# Mutations at an antibody interface with translation initiation factor IF-3

The starting design was an antibody Fv modelled against translation initiation factor IF-3 from an uncultured Oscillibacter species, possibly a single domain of that protein. All structures and binding outcomes described here were predicted by computation rather than measured.

Target: MNYGKFRFEQSKREKEARKNQHVVEIKEIRMSPGIDIGDFNTKLKNAQKFIAEGNRVKVSVRFRGREMAHTDIGRTLLKRFAEQCAETAALDKDAKLEGRMMSIFLSPKTGK

Starting design: VH: QVQLQQSGPELVRPGASVKMSCKASGYISDDAPFHWVKQRPGQALEWIGMIRLESGSTTLNQKFRGKATLNVDKSSNTAYMQLSSLTSEDSAVYYCARRMVLSDYWGQGTTLTVSS VL: DIQMTQSPASLSASVGETVTITCRASENIKTNLTWYQQKQGKSPQLLVYNANDLDEGVPSRFSGSGSGTQFSLKINSLQPEDFGGYFCQHIEESRATFGGGTKLEVK

The two are predicted to dock like this:
């Protein structure tokens, strides 16, 4: 085999691999602690679409003023969101409250 | 934690209009809409529509287009429904509801009687 | 719009019996179905959400099952307080569709 042809073919494969590299985006979905069940279902549908596209999804509950006394509501809400995505997504990080925002991260499952 | 208090019963004549209210107290989220539901005696529940407290944005069941008009007053956390051109078919109990993922809240209902 | 067909329309049973109420959706709604109890003269009370999850405080003698287009509410060992109305509901976005209802009466 000609060494120059081998180098050219290898360089071509490396360029194609770099060009085909998927850029993983983090899509954000926000809701309030008192979100309507219909709105919740719409946001679930959107999250599932983003996951099917290979994206990681940050799902957040934003607390306003006096709602901060009831952050357990947000934790329960995010748990239900993650459970309803569990067929196609893995929970990367447990719910974490930072300021007035409680968030989880969902990533596409591999090998499914 | 959320309570919905509806206005009292109404007795009206055919052809008139009526306006009923639904006041929310306790924890209130501006994202969640007020839903209105009709129930005639012995019949199924019928969804009328919803209105969002924050924006006033509405969605109405096509069956109630021209019959029901929805409004809100954000300062008092109150939703209103007006029913127009009343007939005996409008005699029913009318509920307001807020459907939160973790809890489902219903008002006590407003009875409307349309009688000559 | 999706139609919800509930059966039976009425049902007579005795305390201690087990009954099953069904709802059928006109198309696949996955598990987006709720069950309500409604006592005469009262507003509806949530029993089951997401087809098979009991709401807090609902007795374990109630169970929901099903997915897709076929759903059931089962009540084991009926108690006197269980008689009344039962409805299924499908929620899509901000709209709601109710089943026709089942009146559960004491025999």
């Amino acid at each position: 085999m000609n060494y120059g042809k081998f180098r050219f073919e290898q360089s071509k494969r490396e360029k194609e691999a770099r060009k085909n590299q998927h850029v993983v985006e983090i899509k954000e979905i926000r809701m309030s602690p008192g979100i309507d069940i219909g709105d919740f279902n719409t946001k679930l549908k959107n999250a599932q679409k983003f996951i099917a596209e290979g994206n990681r999804v940050k799902v957040s509950v934003r607390f306003r003023g006096r709602e901060m006394a009831h952050t357990d509501i947000g934790r329960t809400l995010l748990k239900r969101f993650a459970e309803q995505c569990a067929e196609t997504a893995a929970l990367d990080k447990d719910a974490k409250l930072e300021g007035r925002m409680m968030s989880i991260f969902l990533s596409p499952k591999t090998g499914k | 934690q959320v309570q919905l208090q509806q206005s009292g019963p109404e007795l009206v004549r055919p052809g008139a209009s009526v306006k009923m209210s639904c006041k929310a107290s306790g924890y209130i989220s501006d994202d969640a809409p007020f839903h209105w539901v009709k129930q005639r005696p012995g019949q199924a529940l019928e969804w009328i529509g919803m209105i969002r407290l924050e924006s006033g944005s509405t969605t109405l069941n096509q069956k109630f287009r021209g019959k029901a008009t929805l409004n809100v007053d954000k300062s008092s956390n109150t939703a209103y429904m007006q029913l127009s051109s009343l007939t005996s078919e409008d005699s029913a109990v009318y509920y307001c509801a807020r459907r939160m993922v973790l809890s489902d809240y219903w008002g006590q209902g407003t009875t409307l009687t349309v009688s000559s | 719009d999706i139609q919800m067909t509930q059966s039976p329309a009425s049902l007579s049973a005795s305390v201690g019996e087990t009954v099953t109420i069904t709802c059928r959706a006109s198309e696949n709604i996955k598990t987006n179905l709720t069950w309500y109890q409604q006592k005469q003269g009262k507003s509806p009370q949530l029993l089951v959400y997401n087809a098979n999850d009991l709401d807090e405080g609902v007795p374990s003698r109630f169970s929901g099952s099903g997915s897709g287009t076929q759903f059931s509410l089962k009540i084991n060992s009926l108690q006197p307080e269980d008689f009344g109305g039962y409805f299924c509901q499908h929620i899509e976005e901000s709209r709601a569709t109710f089943g026709g209802g089942t009146k559960l009466e004491v025999k």

Numbering runs sequentially along each chain. The heavy chain lay along the target's S32–D36 loop, with CDR-H3 reaching between adjoining helices to target I37, F40, I73 and L77. Around it, heavy D30, R52 and R99 formed salt bridges with target R64, D39 and D36, respectively. Light I91 and Y49 met target I37 and R80. This design served as the first lead.

## 1. Heavy D31E + light N50L

Heavy D31, in CDR-H1, hydrogen-bonded to target S32, while light N50, in CDR-L2, grazed target Q84. Predicted binding was greatly reduced, and the model found no reliable placement. Glutamate may have been too long for the S32 bond, or leucine unsuited to a polar neighbour.

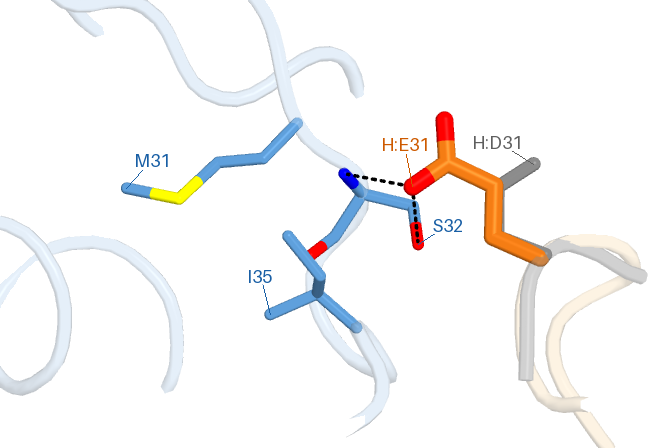
Heavy D31E near target M31, S32 and I35, with the old side chain gray, the new one orange and target residues blue. Here and below, any dashes link polar atoms that lie close in one sampled model; a bond that most other predictions lack is treated as absent in the text.

## 2. Heavy Y27S + light E93L

Heavy Y27, in CDR-H1, lay against target E67 and hydrogen-bonded to it; light E93, in CDR-L3, skimmed target D36, G38, D39 and T42. Predicted binding was essentially unchanged. Serine bonded to target H70 instead, leucine remained peripheral, and heavy S29 lost its bond to target S32. Neither original side chain appeared essential.

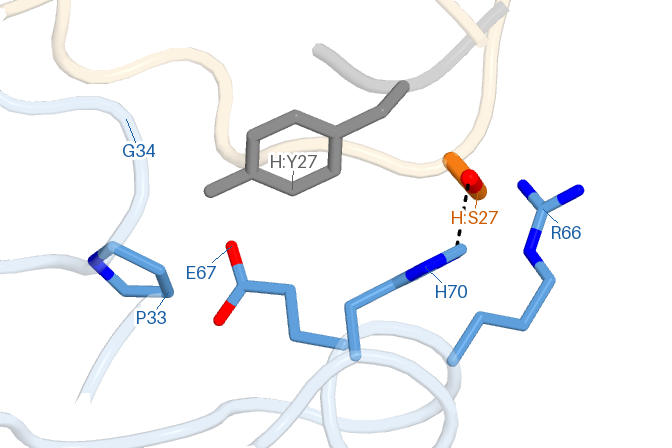
Heavy Y27S beside target R66, E67 and H70.

## 3. Heavy S29P + heavy V101S

Heavy S29 hydrogen-bonded to target S32 and touched G34. Heavy V101, in CDR-H3, nestled against target I37, F40 and L77, with backbone bonds to I35 and R80. By the model, this variant was far less likely to bind, and its position was uncertain. Proline may have distorted CDR-H1, or serine may have placed an unsatisfied hydroxyl in a hydrophobic pocket.

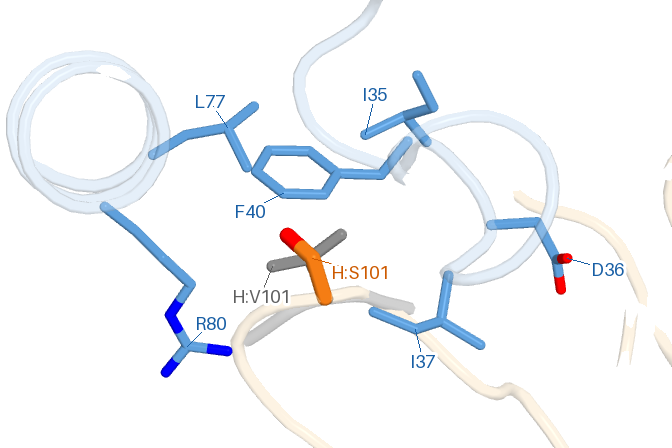
Heavy V101S among target I37, F40 and L77.

## 4. Heavy A32P + heavy R99K

Heavy A32 brushed target G34 and D36. Heavy R99, in CDR-H3, paired with target D36 and met I37 through both packing and a backbone bond. Predicted binding fell sharply, leaving no dependable structure. Since lysine preserved the charge, altered side-chain geometry or a proline-constrained CDR-H1 seemed likelier causes.

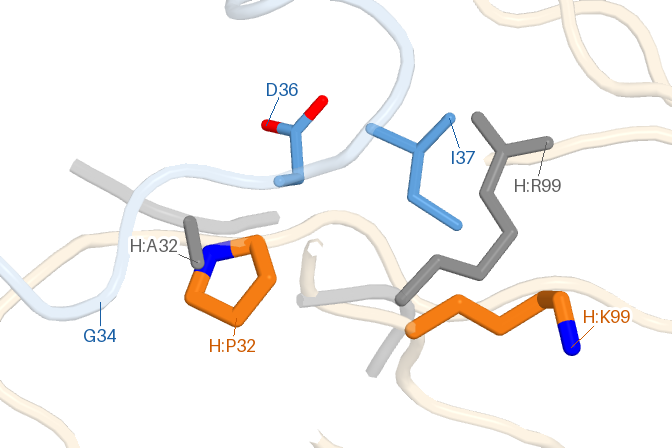
Heavy R99K and A32P beside target G34, D36 and I37.

## 5. Heavy R52A + light E93Y

Heavy R52, in CDR-H2, formed the salt bridge to target D39, and light E93 lightly contacted the same region. The pair greatly reduced predicted binding, and no convincing complex emerged. Alanine necessarily removed the bridge, although crowding by tyrosine could also have contributed.

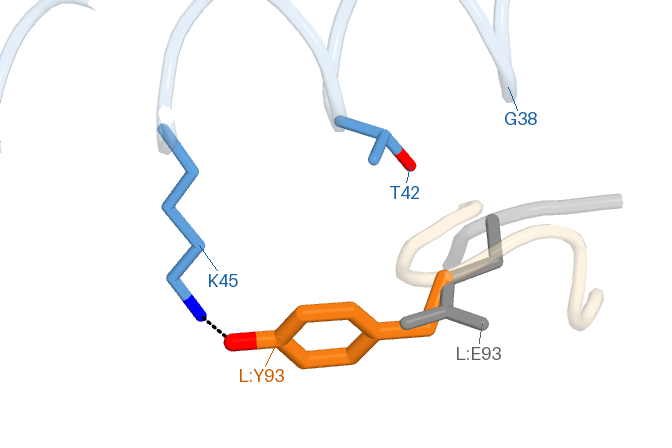
Light E93Y near target G38, T42 and K45.

## 6. Heavy D30Y + heavy R99D

Heavy D30 and R99 made salt bridges to target R64 and D36, respectively. Predicted binding was reduced, with the antibody's placement unresolved. Neither replacement could preserve its bridge, and aspartate at heavy 99 may have repelled target D36.

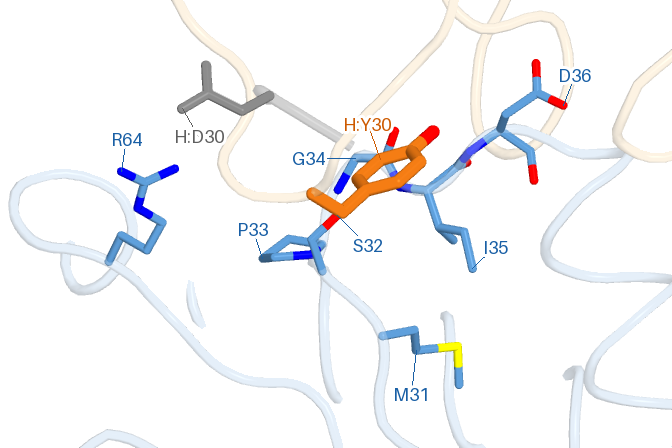
Heavy D30Y near target R64 and the S32–D36 loop, with the variant laid onto the earlier design's pose.

## 7. Light D53F

Light D53, in CDR-L2, had no consistent contact with the target. Its replacement left predicted binding about the same. Phenylalanine rested on target Q84, and light N50 gained a hydrogen bond to that residue, but covering this polar edge apparently offered little.

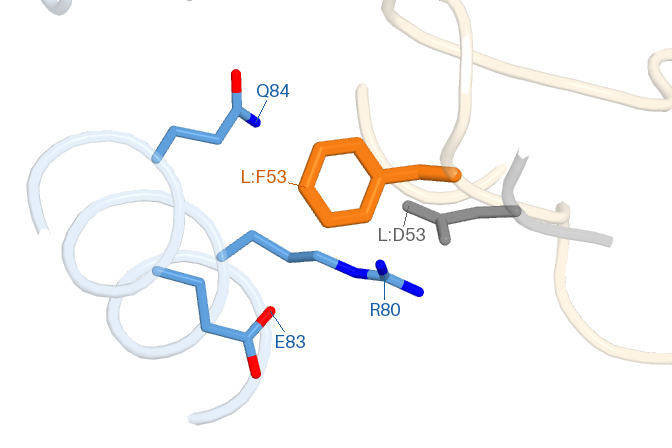
Light D53F near target R80, E83 and Q84.

## 8. Heavy A32K + heavy V101I

Heavy A32 sat close to target G34 and D36, while heavy V101 occupied the pocket of target I37, F40 and L77. The variant was much less likely to bind, by the model, which could not place it with confidence. Both mutations added bulk, so crowding at either site was plausible.

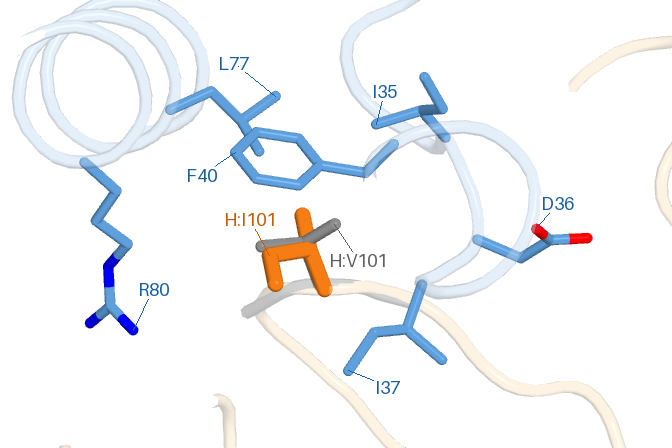
Heavy V101I among target I37, F40 and L77.

## 9. Light N32F

Light N32, in CDR-L1, made only glancing contact with target N41. Predicted binding improved, and this variant became the current lead. Phenylalanine lay against target N41 and K45, probably supplying a broad nonpolar face to a helix that asparagine had left largely uncovered. Light K30 and N50 gained hydrogen bonds to target Q48 and Q84, and heavy S29 switched its bond from target S32 to E67.

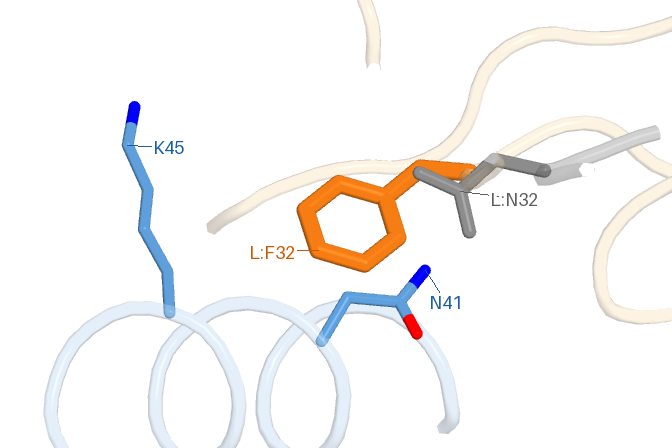
Light N32F beside target N41 and K45.

## 10. Heavy P33H + heavy H35E

Both CDR-H1 residues met target D36, heavy P33 by packing and heavy H35 by a hydrogen bond. Predicted binding was greatly reduced. The new histidine still touched D36, and heavy R52 gained a salt bridge to it, but the glutamate made no lasting contact. Replacing a hydrogen-bond donor with an acid near aspartate was a likely cause, though it was not tested alone.

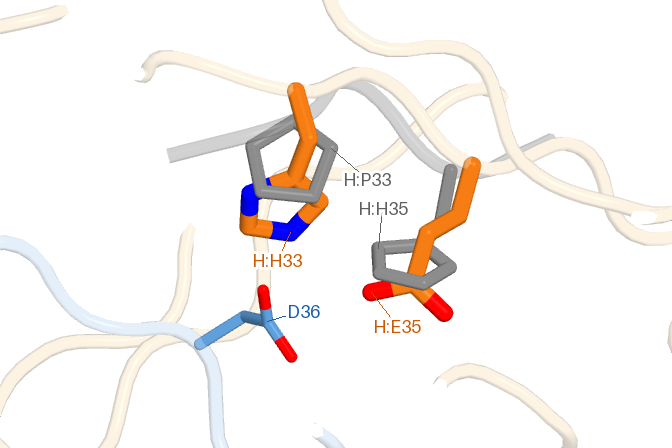
Heavy P33H and H35E around target D36.

## 11. Heavy V101A + light Y49H

Heavy V101 contacted target I37, F40 and L77, and the framework residue light Y49 lay against target R80 and hydrogen-bonded to it. There was little change in predicted binding. Alanine kept the backbone bonds and the F40 contact but lost I37 and L77, while histidine scarcely reached R80. A smaller nonpolar residue at heavy 101 thus seemed tolerable.

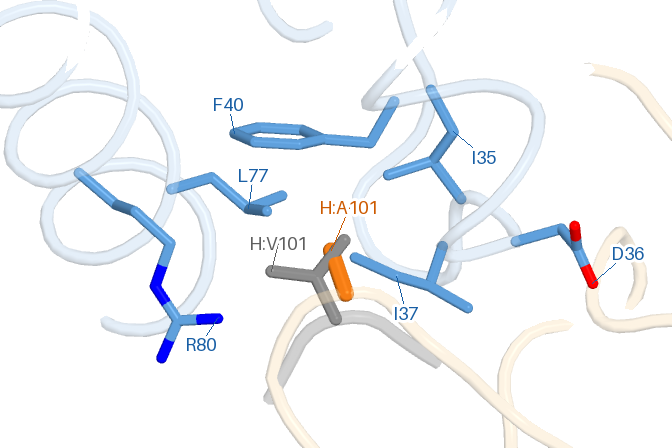
Heavy V101A among target I37, F40, L77 and R80.

## 12. Heavy Y27I + light E93G

In the current lead, heavy Y27 rested on target E67 and H70, and light E93 bonded through its backbone to target G38 and T42. By the model, the variant was more likely to bind, and both mutations were carried forward. Isoleucine only grazed target R66, while glycine retained the backbone bonds. Removing an acid near target D36 and D39 may have helped, but the earlier neutral result with leucine suggested that charge was not the whole explanation. Neither mutation was isolated.

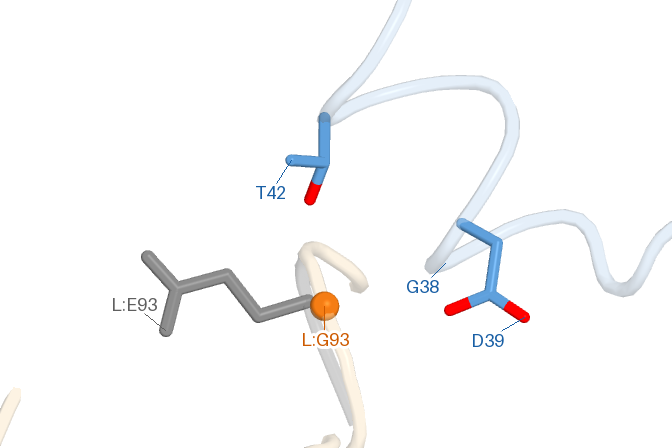
Light E93G beside target G38, D39 and T42.

## 13. Light D53F

Light D53 still had no steady partner in the current lead. Predicted binding was again unchanged. Phenylalanine covered target E83 and Q84, and light N50 bonded to target N41, while bonds from heavy V101 to target R80 and light K30 to target Q48 disappeared. The gains and losses may have cancelled.

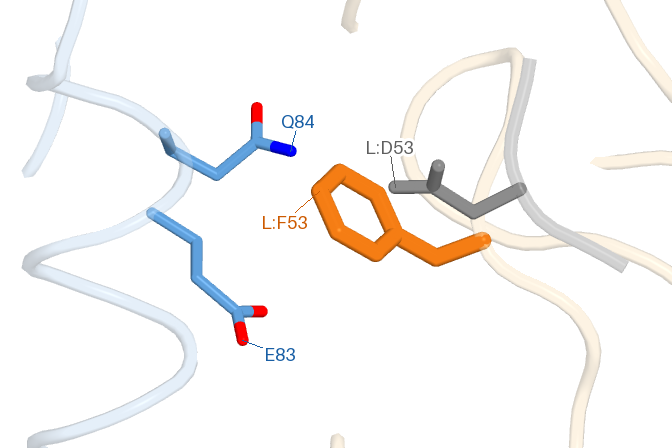
Light D53F beside target E83 and Q84.

## 14. Light F32S

Light F32 lay across target N41, L44 and K45. With serine in its place, predicted binding was reduced. The small side chain hardly reached N41; light K30 also lost contact with target K45, and heavy S29 and D31 lost their bonds to target E67 and S32. This supported the inference that the ring helped seat the antibody on the helix.

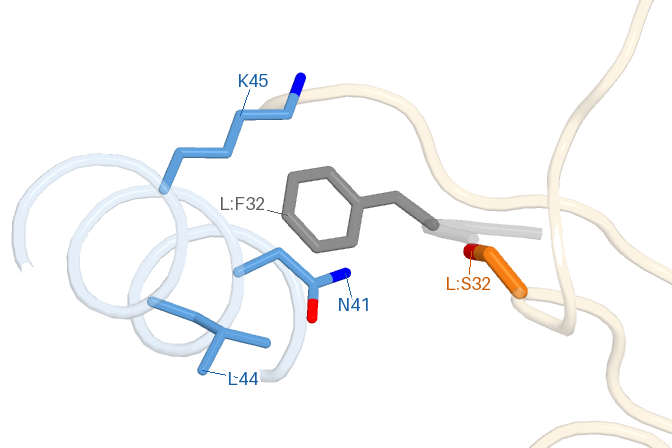
Light F32S near target N41, L44 and K45.

## 15. Heavy P33V + heavy R99L

Heavy P33 touched target D36. Heavy R99 by now retained only its backbone bond to target I37, without the original salt bridge. Predicted binding improved, making this variant the current lead. Valine and leucine preserved those contacts, heavy R98 gained a bond to the target G34 backbone, and light I91 reached target G38. Smaller shifts occurred at the rim. Nonpolar side chains may have fitted better than proline and an unpaired arginine, but their contributions could not be separated.

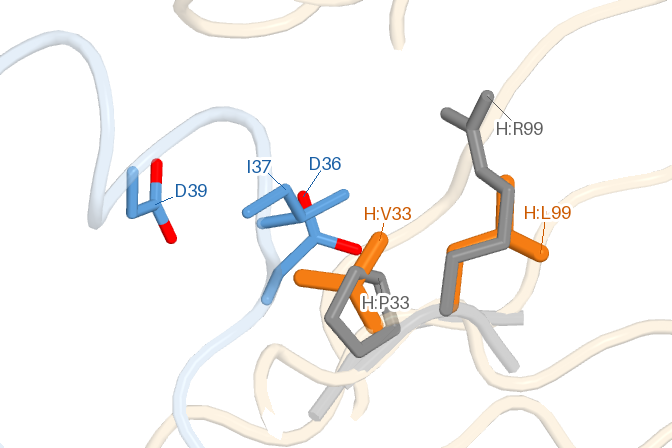
Heavy R99L and P33V near target D36, I37 and D39.

## 16. Heavy V101P + light D53F

Heavy V101 sat against target I37, F40, L77 and R80 and made a backbone bond to I35; light D53 remained unengaged. The variant was about as likely to bind, by the model. Proline, lacking an amide hydrogen, lost the I35 bond but packed against I35, I37, F40 and L77, perhaps in compensation. Phenylalanine merely brushed target E83 and Q84.

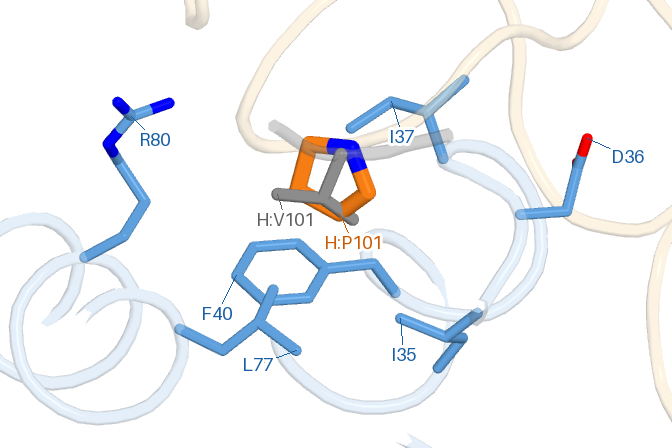
Heavy V101P among target I35, I37, F40 and L77.

## 17. Heavy S29A

Heavy S29 hydrogen-bonded to target E67 and the G34 backbone. Removing its hydroxyl left predicted binding essentially unchanged. Alanine rested against G34, while light K30 and E92 gained contacts with target Q48 and K45. The serine's bonds therefore appeared dispensable.

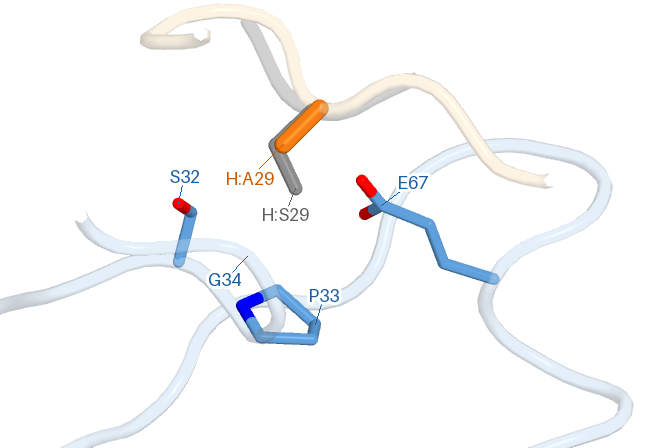
Heavy S29A near target S32, G34 and E67.

## The best design and the target's preferences

The best design was variant 15, carrying heavy Y27I + P33V + R99L and light N32F + E93G. Its interface was confidently modelled, and its predicted binding was greatly improved over the start.

Best design: VH: QVQLQQSGPELVRPGASVKMSCKASGIISDDAVFHWVKQRPGQALEWIGMIRLESGSTTLNQKFRGKATLNVDKSSNTAYMQLSSLTSEDSAVYYCARLMVLSDYWGQGTTLTVSS VL: DIQMTQSPASLSASVGETVTITCRASENIKTFLTWYQQKQGKSPQLLVYNANDLDEGVPSRFSGSGSGTQFSLKINSLQPEDFGGYFCQHIEGSRATFGGGTKLEVK

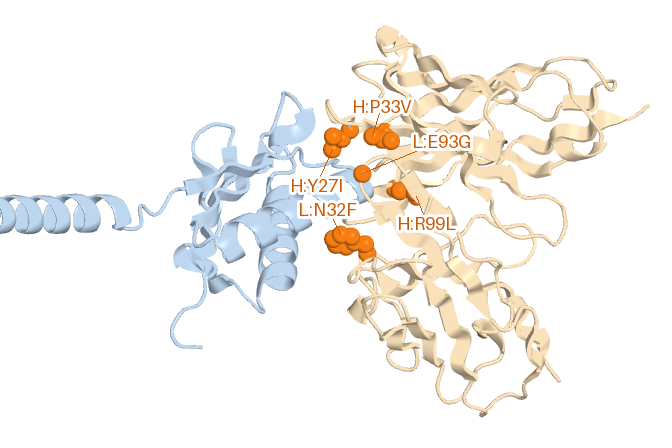
The final complex, with the target pale blue, the antibody pale orange and side chains that differ from the start as orange spheres.

The predictions favored a nonpolar core braced by backbone hydrogen bonds. Heavy 101 suited a compact nonpolar residue facing target I37, F40 and L77, with heavy L102 alongside on target I73, T76 and L77. The best-isolated preference was for phenylalanine over asparagine or serine at light 32, against the target's N41–K45 stretch. Valine at heavy 33 with leucine at heavy 99 was also favored, as was glycine at light 93 with isoleucine at heavy 27.

Around this core, the predictions favored keeping heavy D30, D31, H35 and R52 opposite target R64, S32, D36 and D39, although each was changed only in a pair. On similarly paired evidence, they argued against acids facing target D36, proline at heavy 29 or 32, lysine at heavy 32, and serine or isoleucine at heavy 101. Added contact at light 53 brought no predicted benefit.